# Editing a nanobody against ribosome maturation factor RimP

The target was RimP from Porphyromonas, a factor that helps the small ribosomal subunit mature. The sequence used may cover only one domain of the protein.

Target sequence: MSLDTAIIEKYIQELLSPEEFIVKITLSPSNDIDVIIDSEKGITIERCVTLSKEFEKSFNRDETDFSLQIGSACLTSPFSHPRQYQKHIGKPVRVITKEGVRFDGVLKSYNENSFCVVCSELVKSPDGRHRKRHYQDVEHIFRYEEIKSTTYRFD

Starting nanobody (VHH, 126 residues): QVQLVESGGGLVQAGDSLRLSCAASGRTISDYDMAWFRQAPGKEREFVAAIIDDDIFTYYADSVRGRFTISKDNAKNTVNLRMNSLKSEDTAIYYCAATESRGKLVFGNPDEYDYWGQGTQVTVSS

A model of the two together, with the target as the first chain:
């Protein structure tokens, strides 16, 4: 009778194509279900509507009262799934750490524990005088737990 | 290149609110990452708040989080700091700071910021 996120995840996962994945599921005490989907190729509003209809066929509404919203991840939303990193390899990202540092760069690679971003960074003159800005590419490896957010950067 | 002038400081009582303003000239503030710092007598400058990423992201020191709000007004070319629930330990000269947007920025490090205002005194009596 009662819904939980594991049951919802199982049913949604069975409806997804191979390039689609669940980013987030929330379930309120009043059975308000909110599902965020993403896709390696992008996902349309029509696809979200189709998924909603297919999910409702899987559940007997006479036995379970719920509300359902299935939507796509916003391009500017923080990454919360490893495949969002895969989707953005070679693309511009913004990383903000929990310690208050911003890194704008290009996502180079990722694995289960960490990811790498190449940033163009200012290099100070060794003599300490006023100097022209000097930039060089620096690789940074981040553990996911150090990160407040990672987002796609339009530019 | 950009010139910064703070205003809005003064003497207030604990619990009061105050709004600081930082007027920029010479350049538009949309090209800069902006922050407020403060300095009490005999202390080093202390980070208060930053506003970056074209107003999308704000970051606050733990001591002011929930009480202070930083914002930009691009039409007036100002950066503002609304300070609520002021405490005696908030007494300081408050400085507006700016730096050109770049790929890496340590929000709370004053050495990251190239341009500074003259400061405005905030005094909170108990």
């Amino acid at each position: 009778m009662s819904l939980d996120t594991a049951i919802i995840e199982k049913y949604i996962q069975e409806l997804l194509s191979p390039e689609e994945f669940i980013v987030k599921i929330t379930l309120s005490p009043s059975n308000d279900i909110d599902v965020i989907i993403d896709s390696e190729k992008g996902i349309t509003i029509e696809r979200c509507v189709t998924l909603s209809k297919e999910f409702e066929k899987s559940f007997n509404r006479d036995e379970t009262d719920f509300s359902l919203q299935i939507g796509s991840a916003c391009l500017t939303s923080p990454f919360s799934h490893p495949r969002q990193y895969q989707k953005h390899i070679g693309k511009p990202v913004r990383v903000i750490t929990k310690e208050g540092v911003r890194f704008d760069g290009v996502l180079k690679s990722y694995n289960e524990n960490s990811f790498c971003v190449v940033c163009s960074e200012l290099v100070k003159s060794p003599d300490g005088r006023h100097r022209k800005r000097h930039y060089q590419d620096v690789e940074h490896i981040f553990r996911y737990e150090e990160i407040k957010s990672t987002t796609y950067r339009f530019d | 290149q950009v010139q910064l002038v703070e205003s809005g400081g003064g003497l207030v009582q604990a619990g009061d609110s105050l709004r600081l303003s930082c007027a920029a000239s010479g350049r538009t503030i949309s090209d800069y990452d902006m922050a407020w710092f403060r300095q009490a007598p005999g202390k080093e400058r202390e980070f208060v708040a930053a506003i970056i990423d074209d107003d999308i992201f704000t970051y606050y020191a733990d001591s002011v989080r929930g009480r202070f709000t930083i914002s930009k007004d691009n039409a007036k070319n100002t950066v503002n700091l609304r300070m609520n629930s002021l405490k005696s330990e908030d007494t300081a000269i408050y400085y507006c700071a700016a730096t050109e947007s770049r790929g890496k920025l340590v929000f709370g490090n004053p050495d990251e910021y190239d341009y500074w205002g003259q400061g405005t005194q905030v005094t909170v009596s108990s």

The site consisted mostly of β-strand, centered on target residues G100 to D104, with R94, I96, E121 and K148 nearby. Residues are numbered sequentially along each chain, not by an antibody scheme. Every structure and outcome here was computed, and none was measured.

In the starting model, the nanobody's CDR3 lay along target G100 to D104 and formed backbone hydrogen bonds with it. CDR1 and CDR2 added salt bridges to target R102 and R94. Each round edited the best design so far, called the parent, and was compared with it.

## Round 1: F57->Y + E100->Q + G103->A

Together, F57->Y, E100->Q and G103->A made a better predicted binder. In CDR2, F57 had rested against target I96 and K148, and the tyrosine kept the I96 contact. In CDR3, E100 had formed a salt bridge with target R133, which the neutral glutamine only grazed. Alanine added a methyl group at 103 and preserved the backbone hydrogen bond to target D104.

No new contact explained the gain, and no single edit could be credited. All three were carried forward.

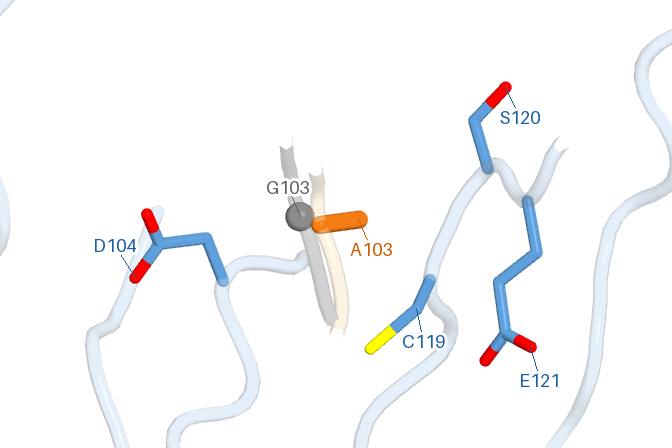
G103->A near target D104, C119, S120 and E121, with the old side chain in gray, the new one in orange and target residues in blue. These views use one predicted model apiece and draw its polar contacts as dashes; some don't hold up in repeat predictions, and the text doesn't count them.

## Round 2: V106->N

The predicted effect of V106->N was negative. This CDR3 valine lay against target V101, and so did the asparagine. A polar amide was probably a less suitable partner for that hydrophobic side chain, even though the contact survived. The parent kept its valine.

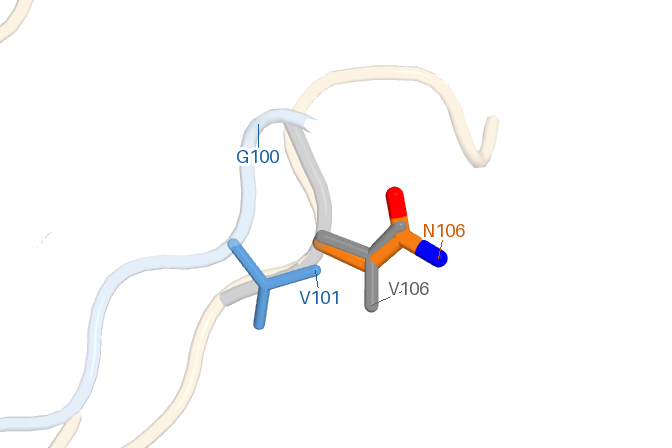
V106->N beside target G100 and V101.

## Round 3: D54->Y

D54->Y gave a poorer predicted binder and was dropped. The CDR2 aspartate had made no stable contact with the target, yet the tyrosine variant could not be placed with confidence. The contacts offered no explanation for the loss.

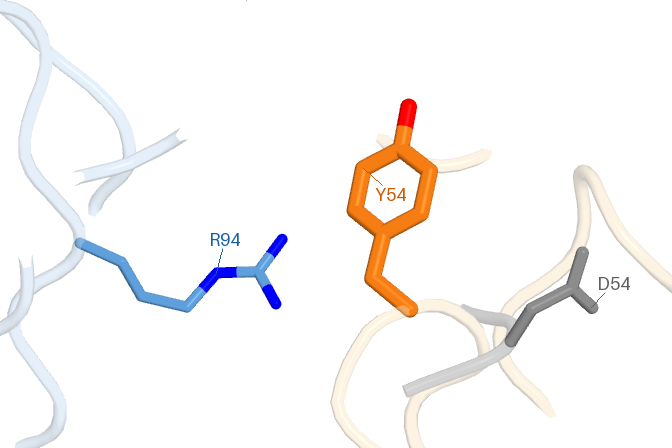
D54->Y with target R94.

## Round 4: A103->H + V106->I + F107->Y

With A103->H, V106->I and F107->Y, the predicted effect was strongly negative, and no reliable pose emerged. In the parent, these CDR3 residues had held both ends of the target strand. A103 bonded to the backbone of target D104, while V106 touched target V101. F107 covered target I96, G100 and R102 and bonded to the G100 backbone.

Each edit added bulk, and the tyrosine brought a hydroxyl toward a largely nonpolar patch. Any of them might have disturbed the fit, and all were discarded.

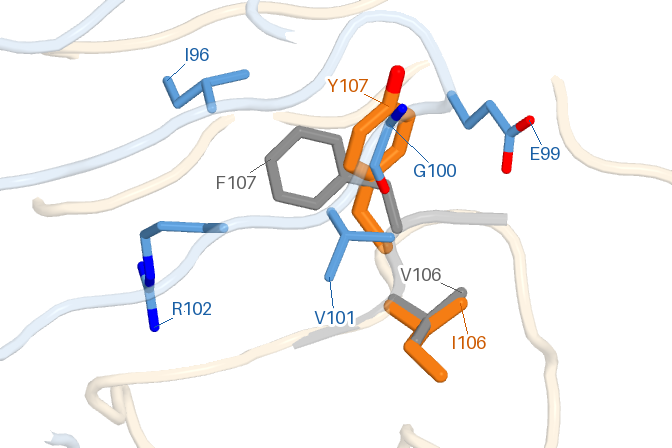
F107->Y and V106->I overlaid on the parent's pose, with target I96 and E99 to R102.

## Round 5: F107->S

On its own, F107->S produced a much poorer predicted binder, with no dependable pose. Serine could in principle still offer a backbone hydrogen bond to target G100, but it was too small and polar to cover target I96 and the hydrocarbon stem of target R102. That nonpolar coverage probably helped anchor CDR3. F107 stayed.

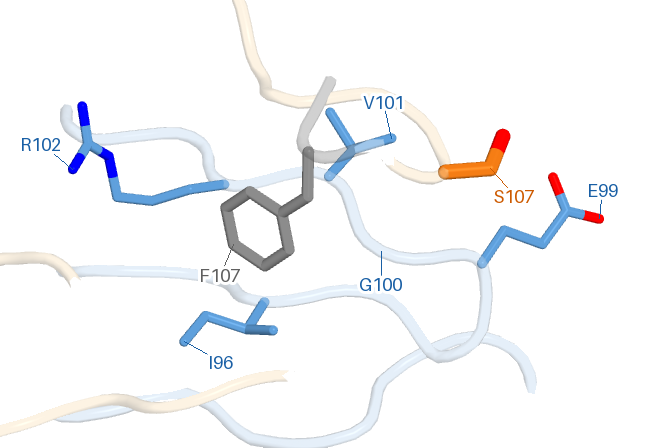
F107->S overlaid on the parent's pose, with target I96 and E99 to R102.

## Round 6: A103->K

A103->K left predicted binding essentially unchanged. The lysine kept the backbone bond to target D104 and reached target S120, while binder Y59 gained a contact with target E99. However, the new positive charge also sat near target R153, and repulsion may have offset the added contacts. The position evidently had room for a long side chain, but alanine was retained.

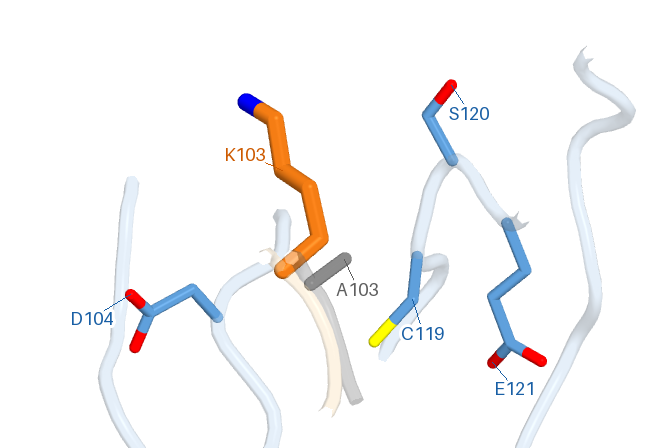
A103->K near target D104, C119, S120 and E121.

## Round 7: D53->W + V106->Y + F107->M

The combination of D53->W, V106->Y and F107->M had a neutral predicted effect. In CDR2, D53 had formed salt bridges with target R94 and R102, whereas tryptophan only brushed target R94 and D104. Neighboring binder D54 took up a bridge to R94, which may have compensated.

Y106 still touched target V101. M107 kept the backbone bond to target G100 and the contacts with G100 and R102, but lost I96. Binder L105 also stopped leaning on target R102. Compared with serine, methionine suggested that hydrophobic bulk mattered more at 107 than a ring, although the other edits blurred the comparison. The parent stood.

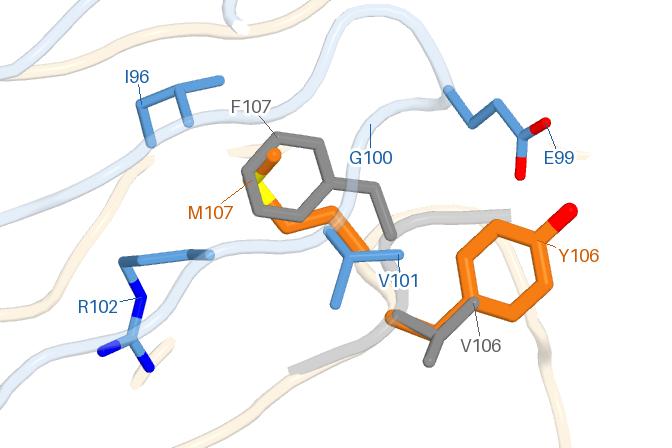
F107->M and V106->Y with target I96 and E99 to R102.

## Round 8: S101->G

S101->G yielded a better predicted binder. The CDR3 serine had made only a glancing contact with target R102, and glycine made no lasting contact at all. Binder L105 lost its side-chain contact with the same arginine, so the contacts did not account for the gain. Glycine allows backbone angles that other residues disfavor, and it may have eased the loop's shape. The edit was carried forward.

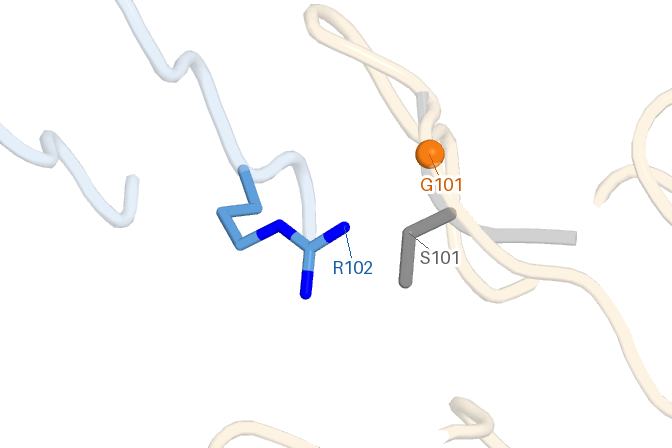
S101->G near target R102.

## Round 9: D54->Y

Tried on the G101 parent, D54->Y made no appreciable difference to predicted binding. The aspartate again had no stable contact, while the tyrosine lightly touched target R94, and binder L105 settled back against target R102. The same edit had been unfavorable in round 3, so its effect may have depended on the background or on uncertainty in the prediction. It helped in neither case and was not kept.

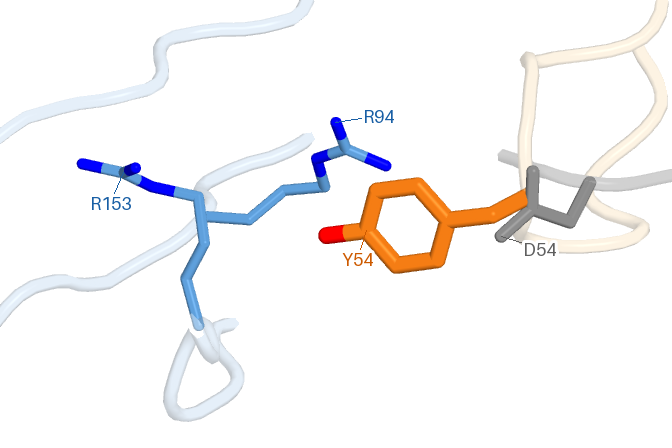
D54->Y with target R94 and R153.

## Round 10: R102->K + K104->Y + L105->Y

R102->K, K104->Y and L105->Y together made a far poorer predicted binder, whose pose was uncertain. In the parent's CDR3, binder R102 and L105 had each formed a hydrogen bond involving backbone with target R102. K104 had lain against target V101, F103 and E121. Two adjacent aromatic rings may have been hard to fit along the strand, but this round could not separate the edits. None was adopted.

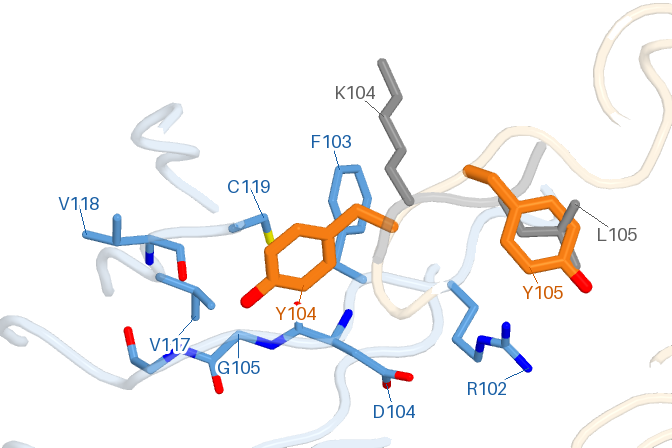
K104->Y and L105->Y overlaid on the parent's pose, with target R102 to V106 and V117 to C119.

## Round 11: T99->V

For T99->V, the predicted effect was negligible. The edit swapped a hydroxyl for a methyl group near the start of CDR3, and neither residue engaged the target consistently. Binder L105 regained its side-chain contact with target R102 without evident benefit. Threonine remained.

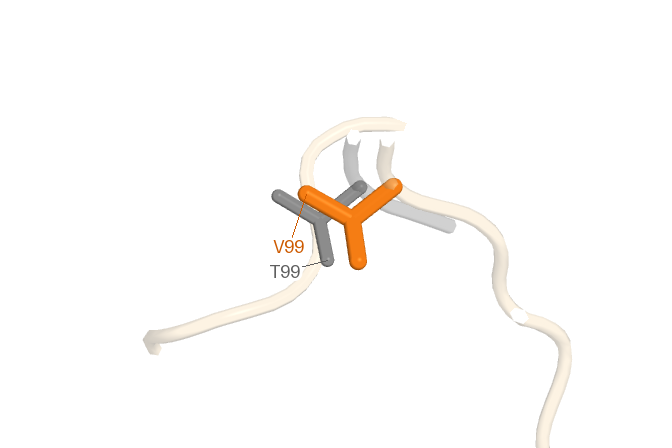
T99->V, with no target residue close enough to be drawn.

## Round 12: D33->L + V106->I + F107->G

The predicted effect of D33->L, V106->I and F107->G was sharply negative, and the complex could not be modelled reliably. Leucine removed the charge behind the CDR1 salt bridge to target R102, and isoleucine enlarged the residue facing target V101. Glycine removed the ring that had covered target I96, G100, V101 and R102.

Given round 5, losing F107 was a plausible cause, though the other edits could have contributed. The parent was unchanged.

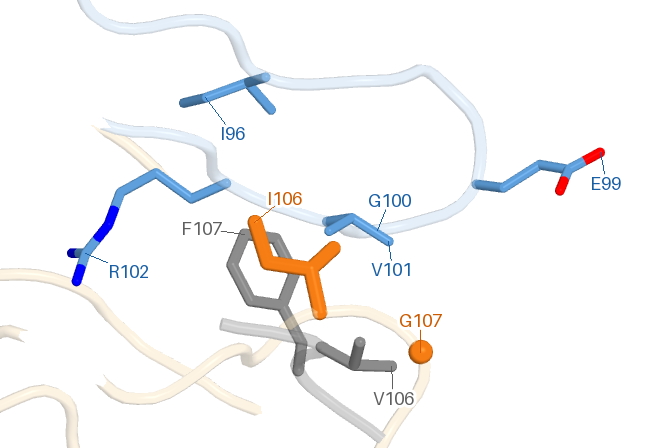
F107->G and V106->I overlaid on the parent's pose, with target I96 and E99 to R102.

## Round 13: K104->A

K104->A alone resulted in a much poorer predicted binder that lacked a trustworthy pose. The lysine had stretched across target V101, F103 and E121. Its long hydrocarbon stem suited the two hydrophobic residues, and its charge may have complemented the glutamate, although no salt bridge was seen. Alanine offered neither reach nor charge, and K104 stayed.

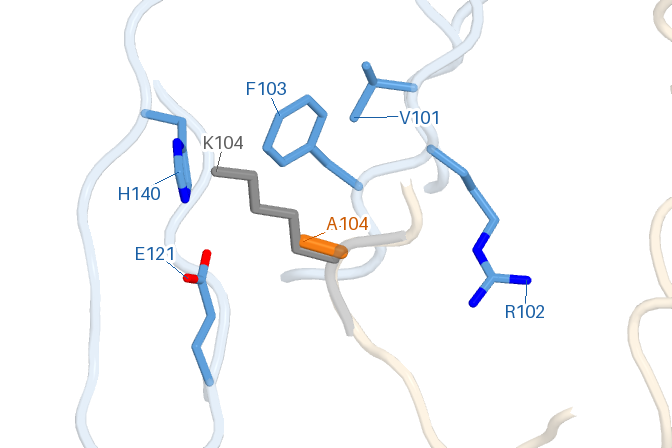
K104->A with target V101, R102, F103, E121 and H140.

## Round 14: I52->T

With I52->T, the design became a better predicted binder. The CDR2 isoleucine had pressed against target R102, while the smaller threonine only skimmed target R94 and R102.

The surrounding contacts shifted. Binder D54 gained a salt bridge to target R94, and L105 returned to target R102. D53 kept its bridge to R94 but lost its close packing there and its bridge to R102, and F107 lost contact with target V101. A smaller, more polar residue may have let the arginines and aspartates arrange more favorably. The edit was carried forward.

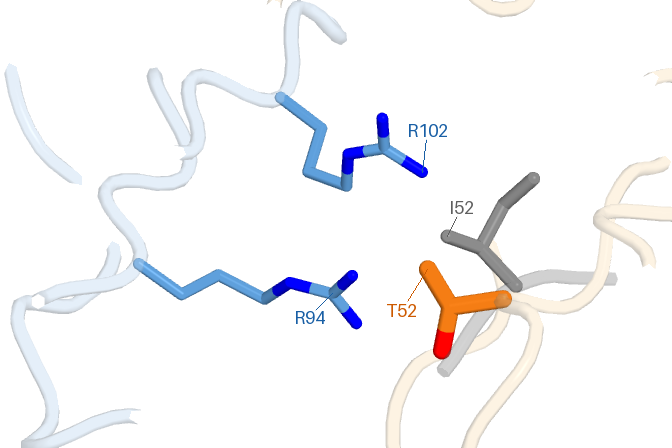
I52->T between target R94 and R102.

## Round 15: D33->E

D33->E was neither a better nor a poorer predicted binder. The aspartate had bridged to target R102. The longer glutamate kept that bridge, lay against the same arginine and also paired with target R94, while binder L105 lost its side-chain contact with target R102. Since D53 and D54 already served R94, another acid there may have added little. D33 was retained.

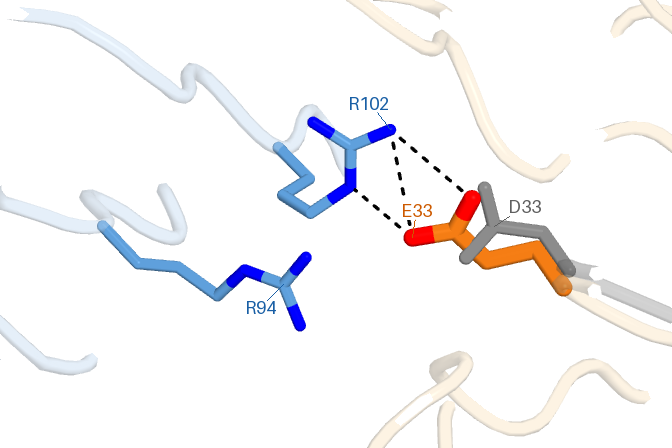
D33->E with target R94 and R102.

## Round 16: R102->K

The binder edit R102->K had no clear predicted effect. Lysine kept both the positive charge and the backbone hydrogen bond to target R102, an interaction that apparently did not require arginine. This pointed toward the tyrosines as the trouble in round 10, although the parent had since changed. Arginine was kept.

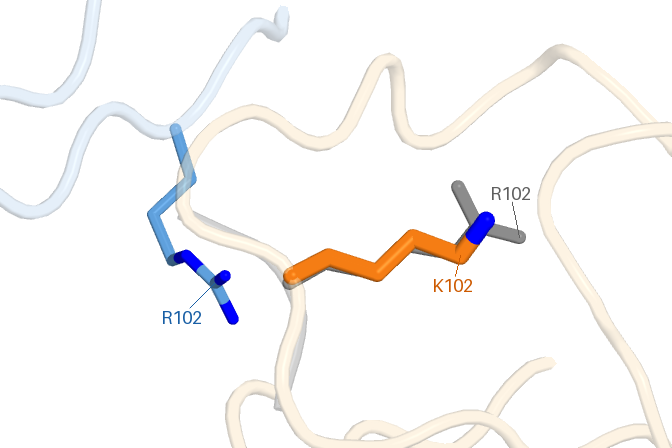
Binder R102->K beside target R102.

## The final design

The best design came from round 14 and carried I52->T + F57->Y + E100->Q + S101->G + G103->A. It was a far better predicted binder than the start, though its modelled interface was only moderately confident.

Final sequence: QVQLVESGGGLVQAGDSLRLSCAASGRTISDYDMAWFRQAPGKEREFVAAITDDDIYTYYADSVRGRFTISKDNAKNTVNLRMNSLKSEDTAIYYCAATQGRAKLVFGNPDEYDYWGQGTQVTVSS

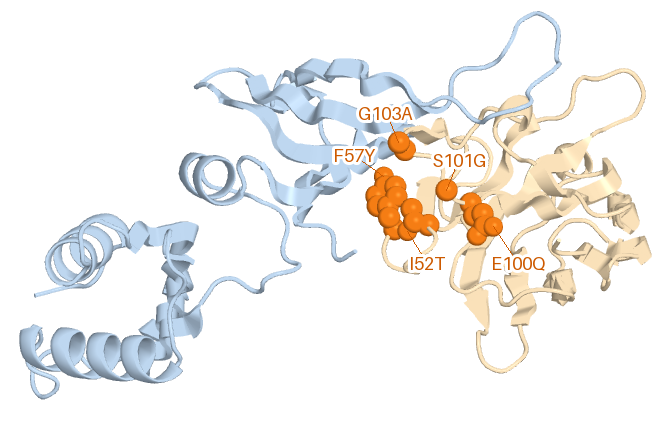
The whole final complex, with the target in pale blue, the binder in pale orange and side chains that differ from the start as orange spheres.

## What this target wants from a binder

The predictions favored a CDR3 that paired with target G100, R102 and D104 through the backbone of binder positions 103, 105 and 107. Two side chains stood out: a long lysine at 104, across target V101, F103 and E121, and a large hydrophobic residue at 107, over target I96, G100 and R102. Valine suited position 106, against target V101.

Around that core, the favored design set binder D33 against target R102, and D53 and D54 against target R94. Its Y57 lay on target I96 and K148, and its Y59 on target G100. The predictions also preferred threonine to isoleucine at binder position 52 and glycine to serine at 101, although both made less direct contact.

They argued against small residues at 104 or 107, asparagine at 106 and tyrosine at 54. Extra contacts from lysine at 103 or glutamate at 33 brought no predicted gain.